# Substitutions in a nanobody against a sigma-70 region 2 domain

The target is an RNA polymerase sigma-70 region 2 domain-containing protein from Rossellomorea, and the sequence used may cover just one of its domains.

Target sequence: MIFADMESIMRKIYKYCLSLTKSACQAEDLVQETMLKAYNVKSCEPGRILTISFLYTTAKNLFIDEKRRRVTGSVLKCKLLISQRKG

The starting binder is a 115-residue nanobody (VHH) that settles into no reliable position on the target.

Starting sequence: QVQLVESGGGLVQAGGSLRLSCAASGFTLDTISLYWYRQAPGKEREWVAAIFFHGGIPEYADSVKGRFTISRDNAKNTVYLQMNSLKPEDTAVYYCYVFGTGSYWGQGTQVTVSA

Here is the predicted structure of the unmutated complex.
């Protein structure tokens, strides 16, 4: 089931991603990559329930993969920083 | 200034179609996933559809699968929700939603489906 309380779930995932990346910009990107991966998994496994624990695990695994890629190039790009603007 | 503006709502008979638009300003939609929600009178807001920033297969609530299609036009910085085979139970205010470190909602557009 796709999230009945999207705001609460997204805030929790963002805080977790922030704890991993130590960067608001990278945390936003990691959240977007996490949700994309989670929906791809659900598309391949329609009976799969997307739990907060699954999202945390997904984010952690993507973060670890991104750390390995930093030697050869990173895919986390700070393209969305709307939360840092007052307007 | 970050802003989302929905449009395209209206009154339509059952079986009809409408296309909703969500125009974004203050950021580009190709960097963020966008979600459609709806809220019927007296009910909680419910998720309808999602489109992701890196592509992938869009996702839909079971109640609208096969009838609604979400798409994005990056040149116009706009996401669309094509709603076909509309039913009276689709009557609601439709909102687009994005998130960063916080949540951003549009003001909503009313869709009314008459029998």
């Amino acid at each position: 089931m796709i999230f009945a309380d999207m705001e609460s779930i997204m805030r929790k995932i963002y805080k977790y991603c922030l704890s991993l990346t130590k960067s608001a910009c990278q945390a936003e990107d990691l959240v977007q990559e996490t949700m994309l991966k989670a929906y791809n998994v659900k598309s391949c496994e329609p009976g799969r329930i997307l739990t907060i624990s699954f999202l945390y695990t997904t984010a952690k695994n993507l973060f670890i993969d991104e750390k390995r890629r930093r030697v050869t190039g990173s895919v986390l790009k700070c393209k969305l920083l709307i939360s840092q603007r007052k307007g | 200034q970050v802003q989302l503006v929905e449009s395209g709502g209206g009154l339509v008979q059952a079986g009809g179609s409408l296309r909703l638009s969500c125009a974004a300003s203050g950021f580009t939609l190709d960097t963020i996933s966008l979600y459609w929600y709806r809220q019927a009178p007296g009910k909680e807001r419910e998720w309808v559809a999602a489109i992701f920033f890196h592509g992938g297969i869009p996702e839909y609530a079971d109640s609208v699968k096969g009838r609604f299609t979400i798409s994005r036009d990056n040149a116009k910085n706009t996401v669309y929700l094509q709603m076909n085979s509309l039913k009276p139970e689709d009557t609601a205010v439709y909102y687009c939603y994005v998130f960063g470190t916080g949540s951003y909602w549009g003001q909503g557009t009313q869709v009314t489906v008459s029998a």

All structures and effects on binding here are computed, not measured, and reflect how a structure prediction model judges the interface. Residues are numbered sequentially along each chain, without an antibody numbering scheme. Each design is made from, and compared with, the best one so far, called the parent.

## The binder's CDR surface

Y35W, in CDR1, is predicted to make the binder less sticky toward the target. Tryptophan keeps the position aromatic but is bulkier and lacks the tyrosine hydroxyl. Neither version docks reliably, so no contact explains the drop. The starting design remains the parent.

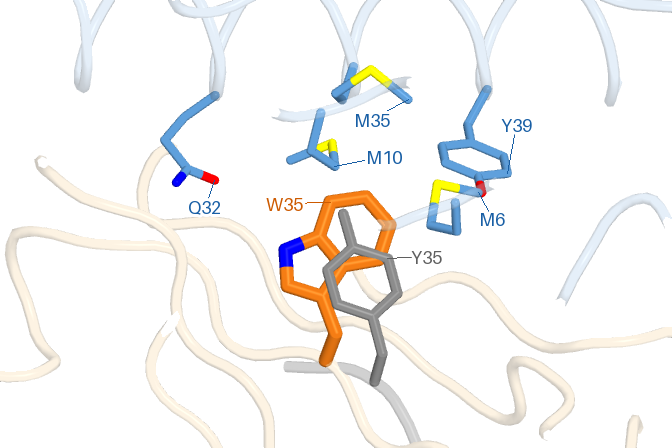
Y35W near target M6, M10, M35 and Y39, with the old side chain gray, the new one orange and target residues blue. The close-ups each come from a single predicted structure, whose polar contacts are dashed; the text follows the consensus of the predictions, so the two can differ.

The model says F53I+G102L leaves the interface about as strong as before. The design trades an aromatic ring in CDR2 for a branched aliphatic group and gives a flexible CDR3 position a hydrophobic side chain. The binder still has no settled placement, so the tie says little about either position, and neither substitution is kept.

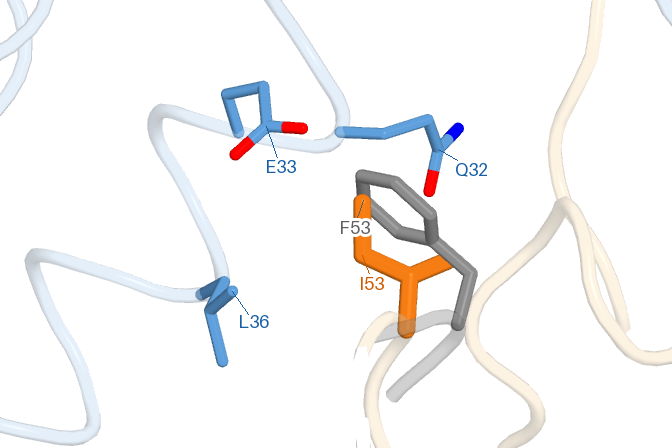
F53I with target Q32, E33 and L36.

Predicted binding after T101G+G102D is better than the parent's. The binder now takes a defined position, with its G101 just grazing target Y14 and E28, while its D102 has no lasting partner. Moving the glycine one place along CDR3 may let the loop bend or approach the target more closely, though the two substitutions cannot be separated. This design becomes the parent.

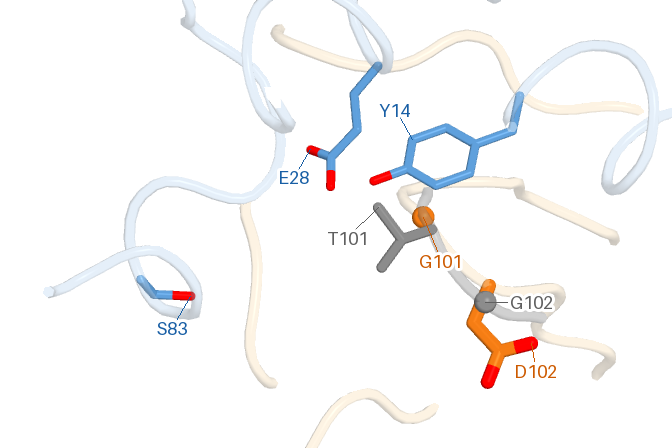
T101G+G102D with target Y14, E28 and S83.

## Around target Q32 and L36

With S33N+F52I+G100I in place, the binder is expected to underperform the parent. In CDR1, N33 keeps serine's hydrogen bonds to target Q32 and adds one to that residue's backbone, while binder I32 now packs against it. In CDR2, I52 rests on target L36 and Y39 as phenylalanine did. In CDR3, I100 makes a backbone hydrogen bond to target R85, where glycine only brushed target E28 and L80. These contacts do not explain the loss, although isoleucine may cover L36 and Y39 less well than a ring. The parent stands.

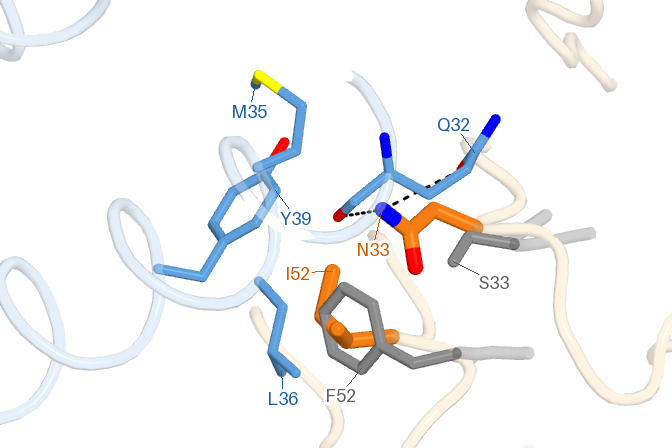
S33N+F52I with target Q32, M35, L36 and Y39.

In the H54K design, the computed interaction with the target is strengthened. Histidine at this CDR2 position packs on target L36; lysine keeps that packing and adds a salt bridge to target E33. Its hydrocarbon stem suits the leucine and its charged tip suits the glutamate, which probably accounts for the gain. As the only change, H54K earns the credit and is carried forward.

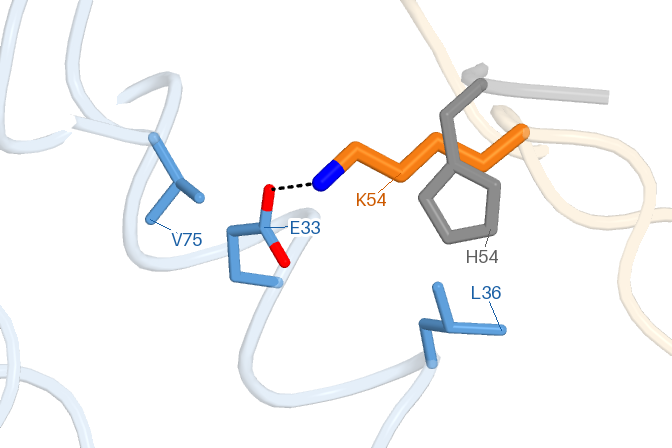
H54K with target E33, L36 and V75.

## CDR3 and target E28

S33T+G101F makes the binder far less sticky in the prediction. In the parent, binder S33 has a backbone hydrogen bond to target Q32, and G101 lightly touches target Y14, E28 and S83. After the substitutions, the binder no longer docks reliably. Threonine adds only a methyl group, whereas phenylalanine puts a large ring where there was no side chain, so crowding at 101 is the likelier cause. The design is dropped.

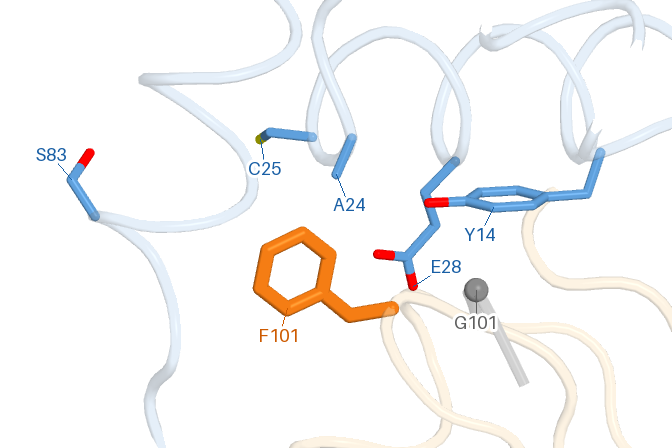
G101F with target Y14, A24, C25, E28 and S83.

According to the model, F52H+F99N greatly weakens the interface. The binder adopts a different pose, in which H52 hydrogen-bonds to and packs on target E28, leaving the L36 and Y39 patch that F52 covered. In CDR3, N99 retains a backbone hydrogen bond to target Q32 but loses phenylalanine's packing on target M10, R11 and Y14. Polar side chains seem poor replacements for these hydrophobic rings, though the share of each is unknown. The parent is unchanged.

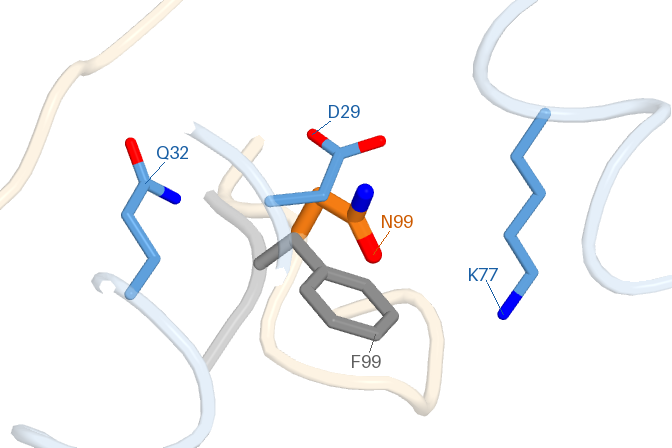
F99N with target D29, Q32 and K77, the old binder laid onto the new pose.

Binding after S33T+P58T+G100R is predicted to exceed the parent's. Binder R100 forms a salt bridge with target E28, which glycine only grazed. T33 keeps the backbone hydrogen bond to target Q32 and adds a further bond to it, while position 58 in CDR2 has no stable contact before or after. Elsewhere, the backbones of binder T31 and G101 bond to target Q32 and E28 respectively, and binder I57 packs on target L36. Binder I32 leaves target L80, and the F99 backbone releases target Q32.

The new charge pair is a plausible source of the gain, but it is not isolated. Threonine's fit at 33 also points to G101F as the problem in S33T+G101F. All three substitutions pass into the new parent.

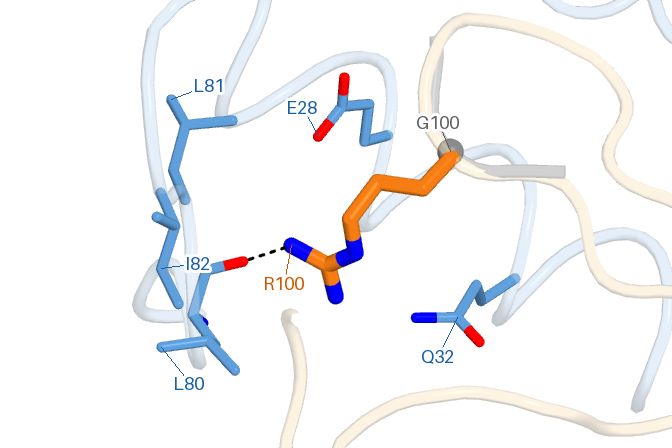
G100R with target E28, Q32, L80, L81 and I82.

With T28A+D102R in place, the binder is expected to match the parent. Neither position, 28 in CDR1 or 102 in CDR3, holds a persistent target contact in either design. That probably explains why removing a hydroxyl and reversing a charge make so little difference. The parent is retained.

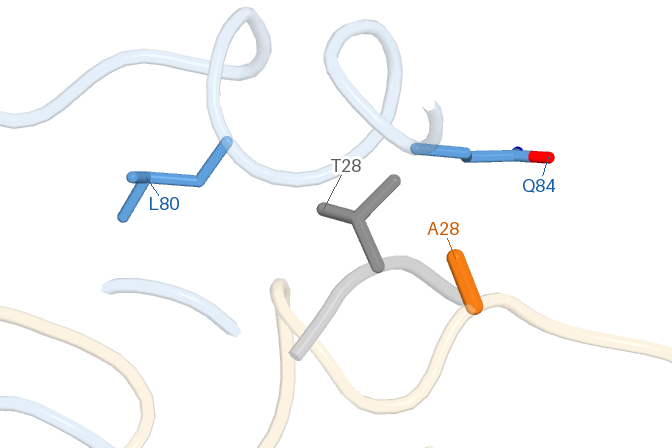
T28A with target L80 and Q84.

In the R100K+D102Y+Y104M design, the modelled interaction is preserved. Binder K100 takes over arginine's salt bridge to target E28, suggesting that either positive side chain serves. CDR3 positions 102 and 104 remain without steady partners. Binder F99 gains packing on target V31, and the G101 backbone loses its bond to target E28. With no net gain, these substitutions are left behind.

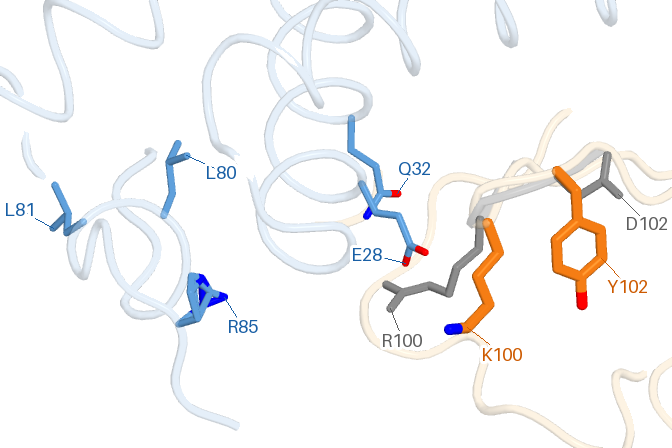
R100K+D102Y with target E28, Q32, L80, L81 and R85.

## The aromatic side chains

I32L+F53W+F99I is predicted to leave the binder far less sticky. In the parent, binder I32 packs on target Q32, F53 on target Q32, E33 and L36, and F99 on target M10 and Y14. With the substitutions, no dependable pose remains. All three replacements are hydrophobic, so shape may matter as much as hydrophobicity: one side chain changes its branching, one ring grows and another disappears. The cause cannot be narrowed further, and the design is set aside.

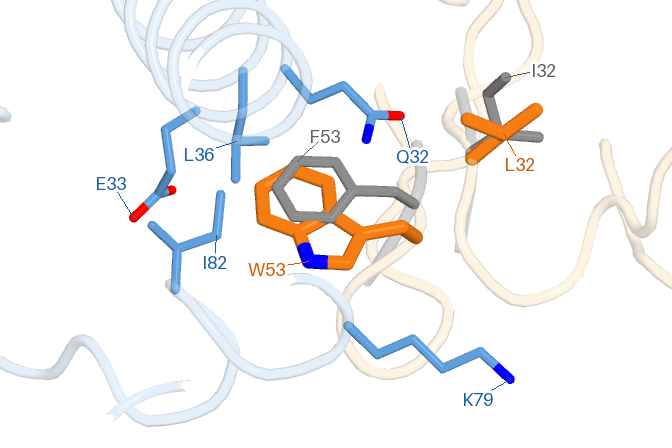
I32L+F53W with target Q32, E33, L36, K79 and I82.

The model says Y35R weakens the interface. Binder Y35 packs on target M6 and Y39, whereas arginine reaches only M6. A flexible, charged side chain is probably a poor substitute for a flat ring between a methionine and a tyrosine. Since Y35W also fared worse, albeit in a binder with no settled pose, aromatic character alone may not be enough. Tyrosine stays.

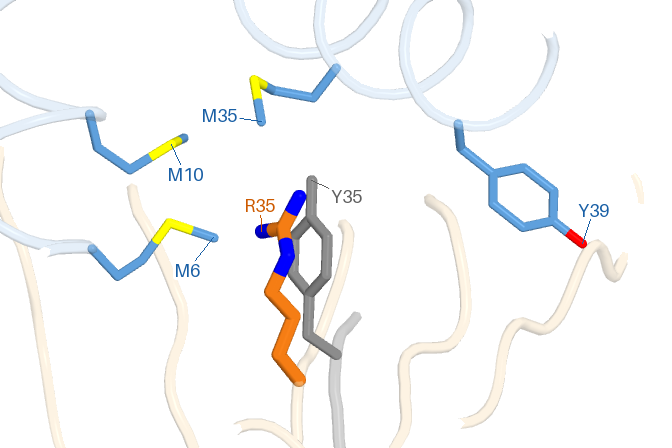
Y35R with target M6, M10, M35 and Y39.

Computed binding after G26P+F53I is far worse than the parent's. The pose shifts, and binder I53 holds none of phenylalanine's contacts with target Q32, E33 and L36. Position 26 has no stable contact either way, though proline could distort CDR1. The lost ring is a likely contributor; the earlier tie involving F53I came when there was no defined interface to lose. Neither substitution is kept.

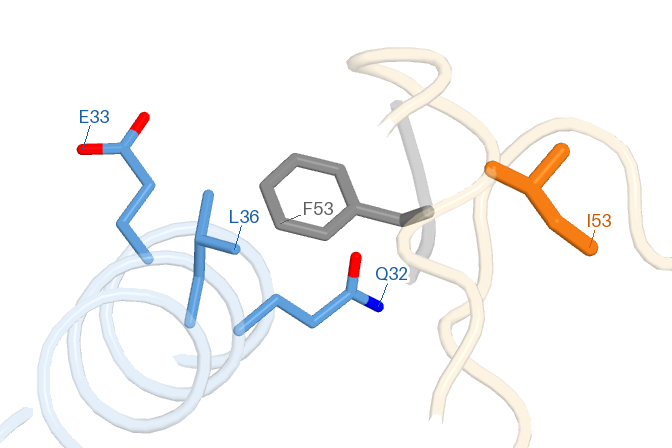
F53I with target Q32, E33 and L36.

With F27T+Y35P in place, the binder is predicted to fall far short of the parent. Binder P35 gives up tyrosine's packing on target M6 and Y39, and the pose shifts. The backbone hydrogen bond to target Q32 from binder T31 disappears, and one from F99 appears. Proline may also disturb the strand around position 35. Position 27 has no steady target contact, but F27T could alter CDR1's shape, so the cause may be shared. The parent stands.

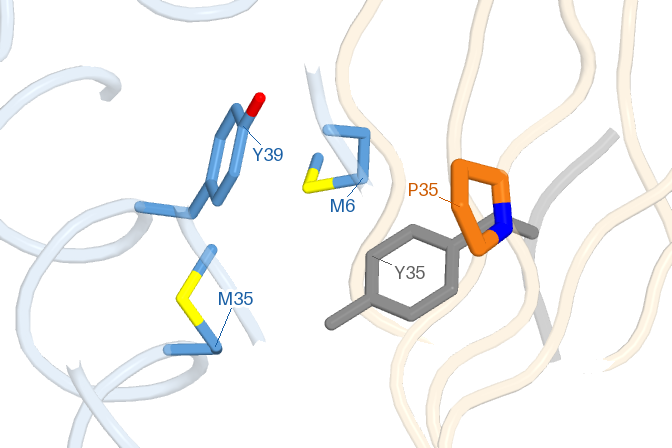
Y35P with target M6, M35 and Y39.

In the F27I+Y97F design, the predicted interaction holds level. At the base of CDR3, binder F97 packs on target M6 and M10 just as tyrosine does, suggesting that the hydroxyl is dispensable. Position 27 still makes no lasting contact. Binder T33 loses its side-chain bond to target Q32, and the G101 backbone its bond to target E28, at no evident net cost. The design is not carried forward.

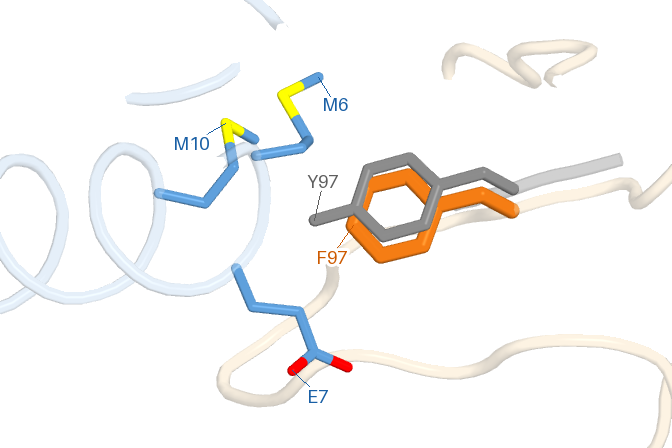
Y97F with target M6, E7 and M10.

## CDR1 and target Q32

T31R+I32T makes the binder stickier in the model. Binder R31 keeps threonine's backbone hydrogen bond to target Q32, while T32 only skims the glutamine that isoleucine packed against. Farther away, binder E59 in CDR2 gains a hydrogen bond to target S43. The local contacts do not explain the improvement; a smaller, more polar residue at 32 may let the binder seat a little differently. Both substitutions enter the new parent.

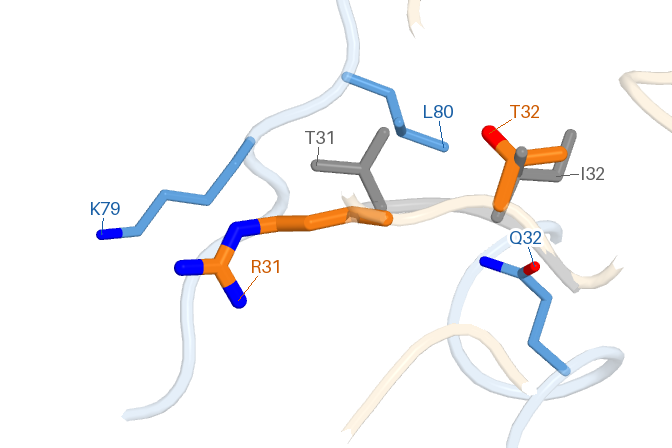
T31R+I32T with target Q32, K79 and L80.

The model says T33I+R100H weakens the interface sharply. Binder I33 packs on target Q32 and M35 but makes none of threonine's hydrogen bonds. H100, shorter than arginine and mostly uncharged, reduces the salt bridge with target E28 to a hydrogen bond. The pose shifts: binder F53 loses target E33 and L36, and K54 loses L36. A new salt bridge from binder R31 to target D29 and packing of F52 on target M35 do not compensate. Both substitutions remove polar anchors, so either could be responsible, and the parent is retained.

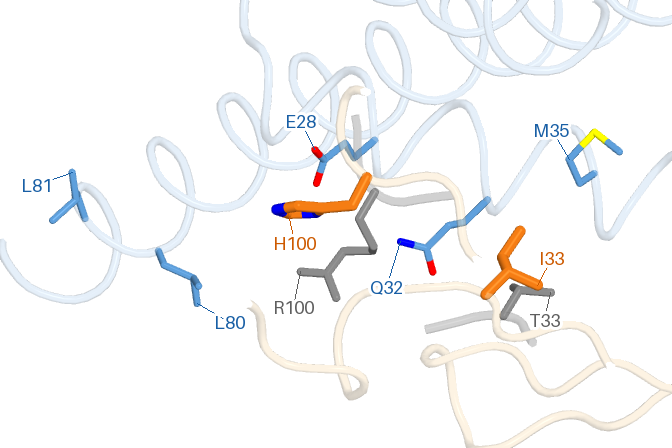
T33I+R100H with target E28, Q32, M35, L80 and L81.

## What the target favors

The best design overall carries T31R+I32T+S33T+H54K+P58T+G100R+T101G+G102D. It has a confidently modelled interface and is predicted to bind far better than the starting design.

Final sequence: QVQLVESGGGLVQAGGSLRLSCAASGFTLDRTTLYWYRQAPGKEREWVAAIFFKGGITEYADSVKGRFTISRDNAKNTVYLQMNSLKPEDTAVYYCYVFRGDSYWGQGTQVTVSA

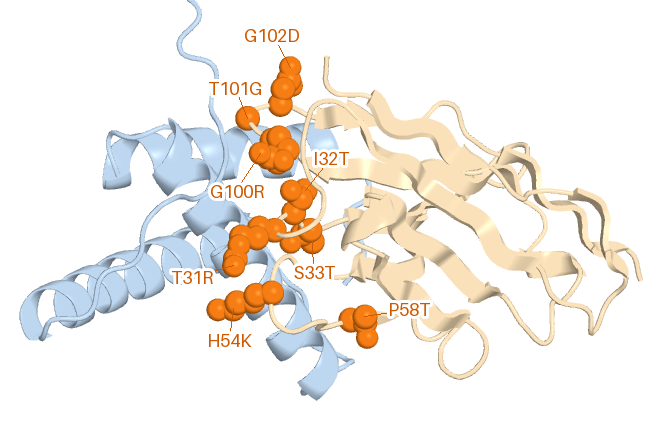
The final complex, with the target pale blue, the binder pale orange and side chains that differ from the start as orange spheres.

The predictions favor a binder that lays aromatic side chains across the target's helices. Binder F52 and F53 cover target L36, helped by I57, while Y35, F52 and framework W47 meet target Y39. Binder Y35, framework Y37 and a tyrosine or phenylalanine at 97 cover target M6, and F99 lies on target M10 and Y14.

Around this packing, the predictions favor positive charges facing the target's glutamates: lysine at binder 54 for E33, and arginine or lysine at 100 for E28. Target Q32 takes hydrogen bonds from the backbone at binder 31 and from a small hydroxyl-bearing residue at 33, and glycine appears to suit 101. Binder E59 bonds to target S43, and framework W105 to target E7. Binder positions 28, 102 and 104 look tolerant of change.

The predictions argue against replacing Y35 or the phenylalanines at 52, 53 and 99, adding bulk at 101, or giving up the polar anchors at 33 and 100 together. Apart from H54K and the preference for Y35, these lessons rest on combined substitutions, so each position's individual contribution remains an inference.